The target is zebrafish (Danio rerio) WD repeat domain-containing protein 83, wdr83: MAFPQPRPQAPQLPQHLWRTVDCQQGAVRAVRFNADGNYLLTCGSDKSLKLWSVSRGTLLKTYSGHGYEVLDADGSYDNSQLCSCSSDKTVILWDVASGQVTRKLRGHAGKVNCVQFNEEATVMLSGSIDGTVRCWDTRSRRMEPIQILDESQDGISSLKVSEHELLTGSVDGRVRRYDLRMGQLQVDYIGSPITCVCFSRDGQCTLSSSLDSTVRLLDKSTGEMLGEYSGHVNKGYKLDCCLTDKDTHVLSCSEDGHVYYWDLVEGSLTLKLPVGKAVVQSLSFHPTEPRLLTSMEGRVQVWGAEPEDAAENES

The starting binder is a 123-residue nanobody, numbered sequentially along its chain: QVQLVETGGGLVQPGGSLRLSCTASGFTFSEYWMNWVRQAPGKGLEWLSGISSGGSYTSYADSVKGRFTISRDNAKNTLYLQMNSLQPDDTAVYFCARSGWYGDSHLGYFDYWGQGTQVTVSS

The site lies mostly on target loops. It offers acidic Asp130, Asp154 and Asp172, nonpolar Ile129, Val171, Pro193 and Leu211, and the segments Ala109 to Lys111 and Lys235 to Tyr237, with Lys89 and Asn113 on strands. All structures and effects on binding described here come from computation, not experiment.

The first variant changes serine 52 to histidine and serine 53 to methionine in CDR2, and it ranks far worse than the start. Both serines originally hydrogen-bond to target Asp154, and the edited binder cannot be placed reliably. Bulkier side chains probably disrupt this compact polar contact, although neither edit is tested alone. The start remains the working design.

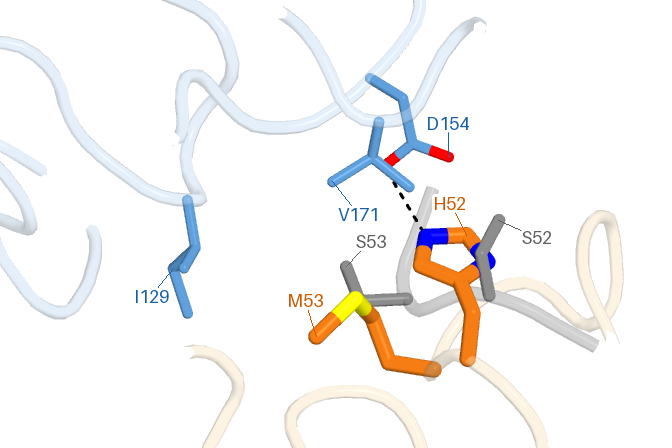
Serine 52 to histidine and serine 53 to methionine near target Ile129, Asp154 and Val171, with old side chains gray, new ones orange and target residues blue. These views use one predicted model apiece and draw its polar contacts as dashes; the text goes by what most predictions agree on, which may be fewer bonds.

Changing glutamate 31 to threonine in CDR1 and glycine 100 to glutamate in CDR3 is predicted to be highly advantageous. Position 31 gives up a salt bridge to target Lys89 and settles against Ala109, Gly110 and Asp130, while binder Glu100 grazes target Lys111 and Ile129. Removing an acid near Asp130 and adding one near Lys111 may both help. This variant becomes the working design.

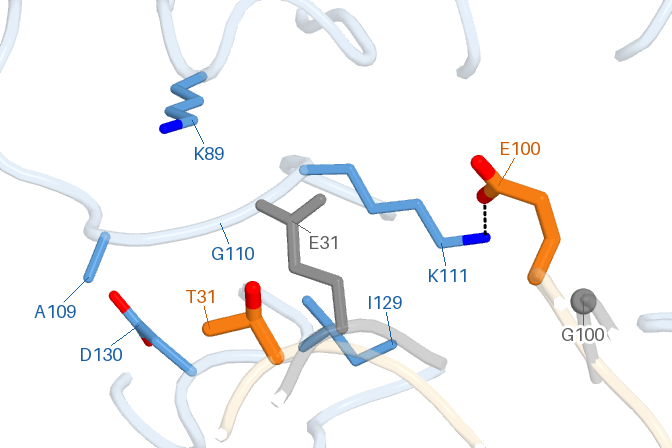
Glutamate 31 to threonine and glycine 100 to glutamate, with target Lys89, Lys111, Ile129 and Asp130.

With glutamate 100 to proline and glycine 103 to tryptophan, the design ranks far worse. The binder shifts, its Pro100 backbone bonding to target Lys111 and its Trp103 spreading over a surface that includes target Val171, Pro193 and Leu211. These added contacts do not explain the decline, which may reflect the lost charge or a constrained loop.

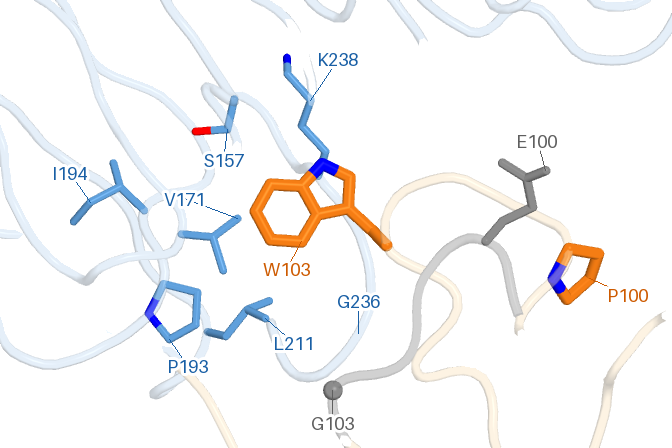
Glutamate 100 to proline and glycine 103 to tryptophan near target Val171, Pro193 and Leu211, with the old binder overlaid on the new pose.

Tryptophan 101 to isoleucine is predicted to be tolerated. The side chain leaves target Val171 for Lys111 and Ile129, and binder Asp104 and Leu107 reach target Tyr237. The large ring appears dispensable, but the edit brings no clear gain and is not kept.

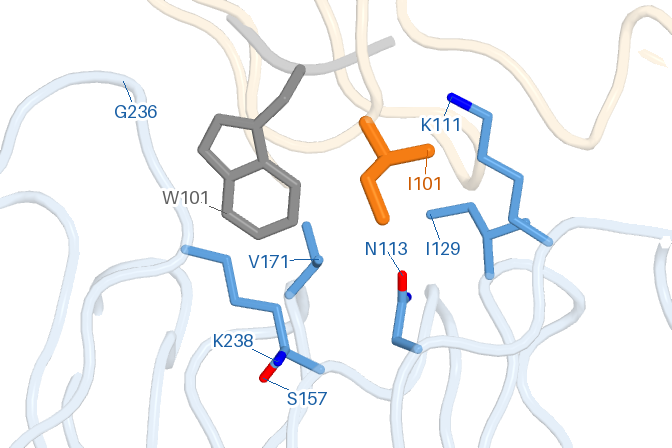
Tryptophan 101 to isoleucine, with target Lys111, Ile129 and Val171.

Tryptophan 101 to aspartate ranks better. Like isoleucine, aspartate trades target Val171 for Ile129, but it also forms a salt bridge with target Lys111, while binder Tyr102 gains contact with target Leu211. Since isoleucine reaches the same lysine without benefit, charge pairing is the likely advantage. Asp101 joins the working design.

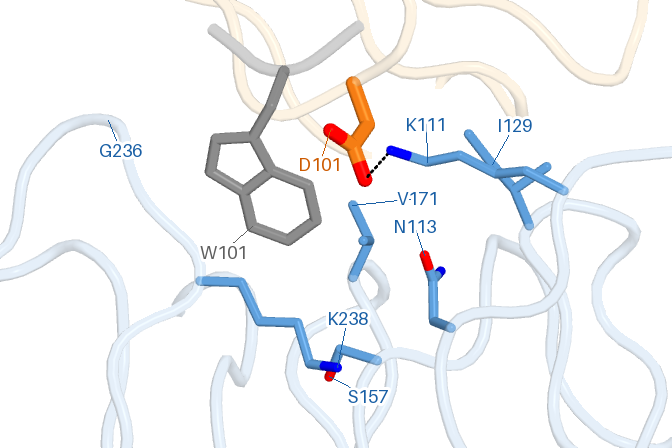
Tryptophan 101 to aspartate, with target Lys111, Asn113, Ile129 and Val171.

Combining tryptophan 33 to alanine with aspartate 101 to tryptophan is predicted to be damaging. Position 33 loses its hold on target Val171, and the restored Trp101 lies against target Pro193 and Leu211 instead of pairing with Lys111. The reversal at 101 could explain the decline by itself, so the cost of Ala33 is uncertain.

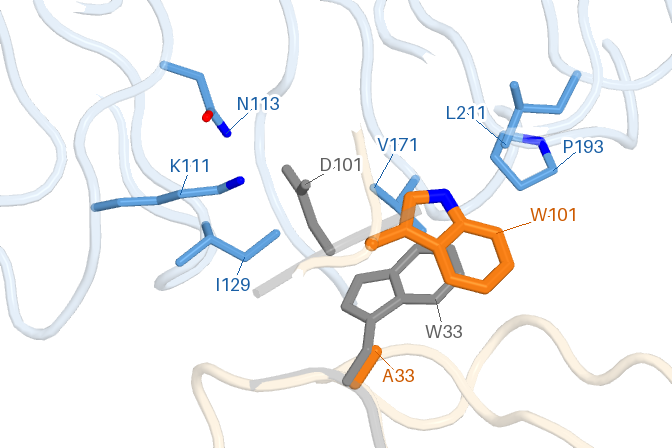
Tryptophan 33 to alanine and aspartate 101 to tryptophan, with target Lys111, Val171, Pro193 and Leu211.

Aspartate 104 to tyrosine plus serine 105 to methionine leaves the ranking essentially unchanged. Neither original residue engages the target consistently. Tyr104 now bonds to the backbone of target Lys235 and rests on Gly236, and Met105 brushes the same lysine. These contacts seem to add little, and neither edit is retained.

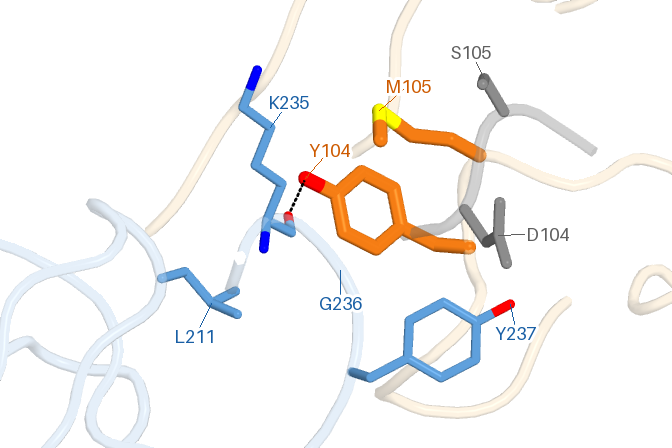
Aspartate 104 to tyrosine and serine 105 to methionine, with target Lys235, Gly236 and Tyr237.

A variant carrying serine 52 to tyrosine and aspartate 101 to histidine ranks far worse. It removes the side chains that hydrogen-bond to target Asp154 and pair with target Lys111, and no dependable binding arrangement emerges. Both variants that enlarge binder Ser52 share this result, suggesting limited room there, though each includes another edit.

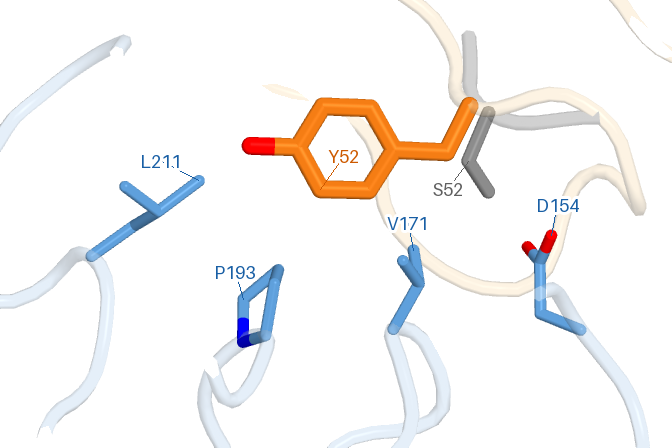
Serine 52 to tyrosine, with target Asp154, Val171, Pro193 and Leu211.

Together, serine 56 to threonine, glycine 103 to tryptophan and aspartate 104 to glutamate are predicted to be tolerated. Thr56 keeps a hydroxyl, preserves the bonds to target Asp154 and adds contact with Gln153. Binder Trp103 meets target Arg29 and Tyr237, while binder Glu104 only skims target Lys235. The working design is unchanged.

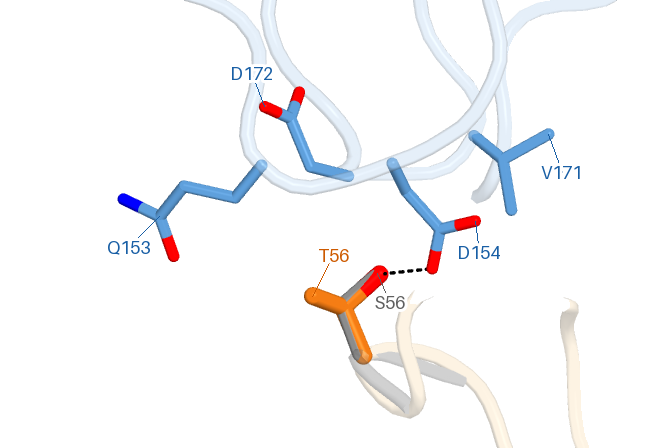
Serine 56 to threonine, with target Gln153, Asp154 and Asp172.

The combination of tyrosine 102 to glutamate, glycine 103 to tryptophan, aspartate 104 to glutamate and histidine 106 to tyrosine ranks about level. Binder Trp103 takes over Tyr102's packing against target Thr195, Leu211 and Lys238. Binder Glu102 and Tyr106 hydrogen-bond to target Asn113 and Glu255, respectively, but the salt bridge from binder Asp101 disappears. Gains and losses plausibly cancel, and the set is not adopted.

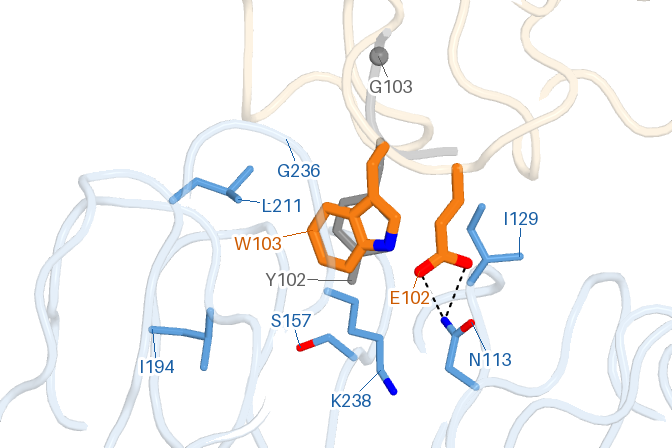
Tyrosine 102 to glutamate and glycine 103 to tryptophan near target Asn113, Leu211 and Lys238, with the old binder overlaid on the new pose.

Serine 30 to arginine, serine 56 to threonine, glycine 103 to tryptophan and aspartate 104 to tyrosine together rank slightly better. Thr56 again adds target Gln153, and binder Glu100 lies against target Lys111. The new Arg30, Trp103 and Tyr104 make only glancing contact, so the small gain has no clear structural source. All four edits enter the working design.

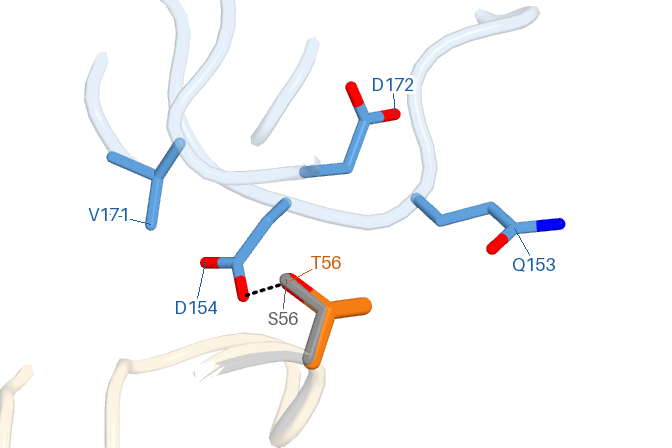
Serine 56 to threonine, beside target Gln153, Asp154, Val171 and Asp172.

Tyrosine 102 to glutamate with serine 105 to methionine is predicted to be neutral. Binder Tyr102 now only brushes target Gly236, whereas its replacement takes over the salt bridge to target Lys111, and binder Asp101 pairs with target Arg29 instead. Met105 finds no lasting partner. The acids appear simply to exchange roles, and the variant is set aside.

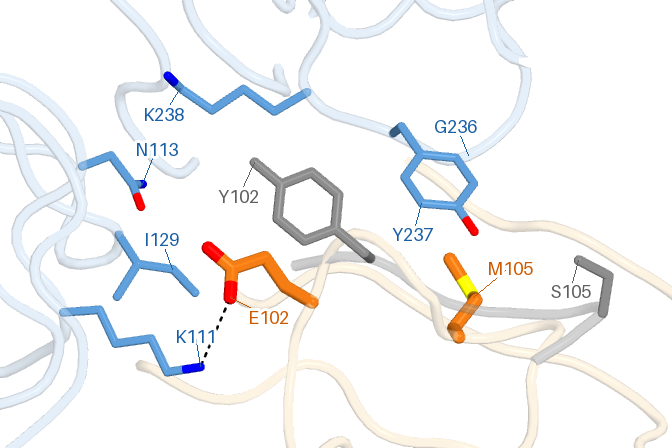
Tyrosine 102 to glutamate and serine 105 to methionine, with target Lys111, Ile129 and Gly236.

On its own, tyrosine 102 to glutamate ranks about the same and is not kept. The glutamate bonds to target Asn113 and contacts Ile129. Target Lys111 loses its bridge to binder Asp101 but gains a bond to the backbone of binder Glu100, suggesting that other polar contacts can compensate.

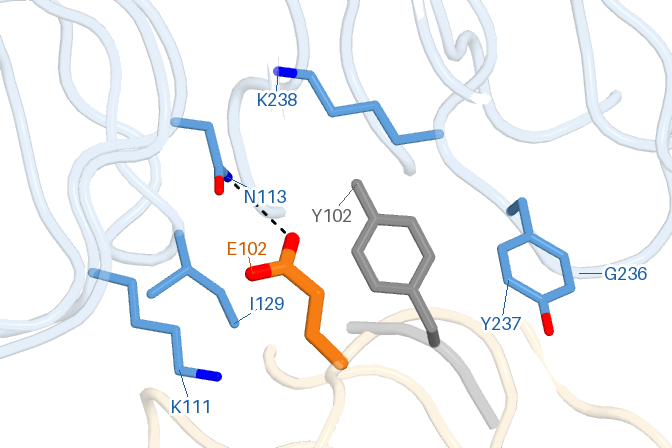
Tyrosine 102 to glutamate, with target Lys111, Asn113 and Ile129.

Changing threonine 56 to serine, tyrosine 104 to glutamate and serine 105 to leucine is predicted to be mildly damaging. Ser56 holds target Asp154 but loses Gln153, Glu104 meets target Tyr237, and Leu105 remains unengaged. Target Lys111 loses contacts with binder Glu100 and Asp101, the latter now pairing with target Arg29 close to target Glu69. Repulsion from that glutamate may contribute, but no single edit can be blamed.

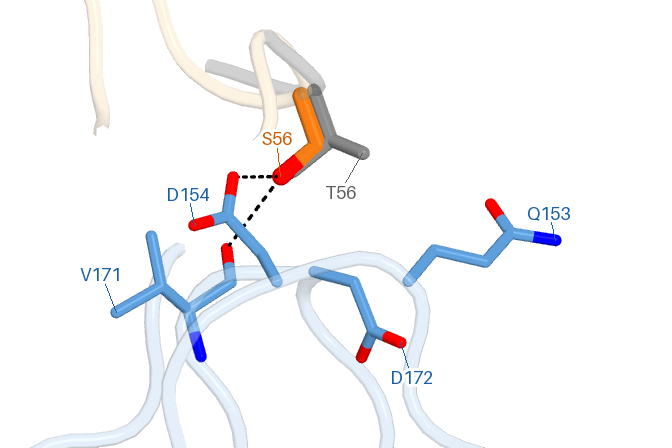
Threonine 56 to serine, with target Gln153, Asp154 and Val171.

Tyrosine 104 to glutamate alone makes little difference to the ranking and is not adopted. Either side chain only skirts the target around Lys235, consistent with a permissive position. This edit by itself therefore seems insufficient to explain the preceding decline.

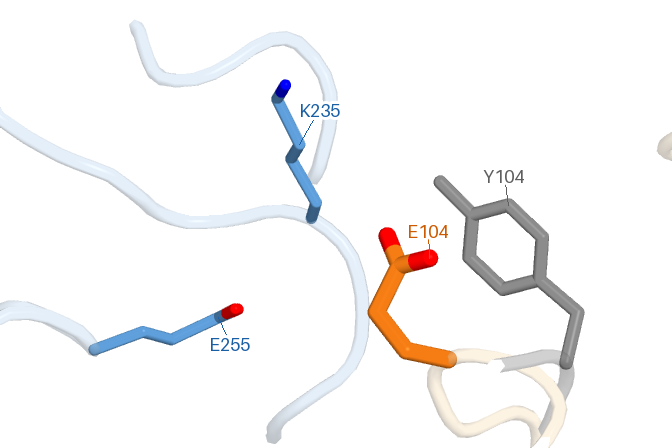
Tyrosine 104 to glutamate, with target Lys235 and Glu255.

The best design overall carries Arg30, Thr31, Thr56, Glu100, Asp101, Trp103 and Tyr104, has a confidently predicted interface and ranks far better than the start: QVQLVETGGGLVQPGGSLRLSCTASGFTFRTYWMNWVRQAPGKGLEWLSGISSGGTYTSYADSVKGRFTISRDNAKNTLYLQMNSLQPDDTAVYFCARSEDYWYSHLGYFDYWGQGTQVTVSS

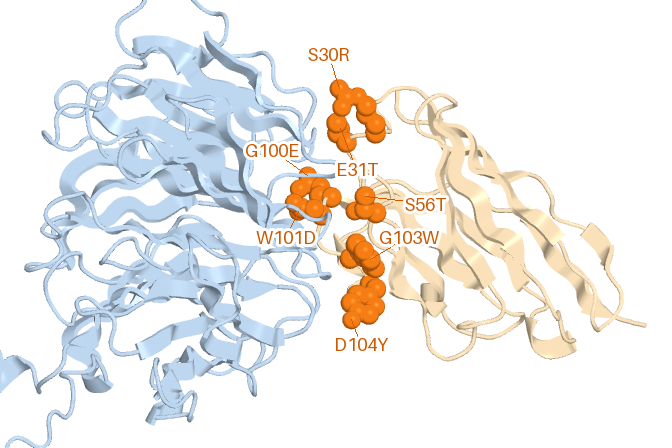
The whole final complex, with the target pale blue, the binder pale orange and side chains that differ from the start as orange spheres.

The predictions favor a binder that surrounds target Asp154 with hydroxyl and backbone hydrogen bonds from small CDR2 residues: Ser52, Ser53, Gly54, Gly55 and threonine or serine at 56. They also favor CDR3 acids facing target Lys111, which pairs with both Glu100 and Asp101 in the final model. Asp101 is supported by a single edit, whereas Glu100 shares its credit with Thr31, a small neutral residue beside target Asp130. Binder aromatics Trp33, Tyr57 and Tyr109 complete the modelled interface at target Val171, Pro193 and Tyr237, respectively. Binder positions 102 to 106 accept varied side chains, but extra contacts there bring little predicted benefit. On the evidence of combined edits, the predictions disfavor bulk at 52 and 53, proline at 100, and CDR3 changes that leave target Lys111 without a partner.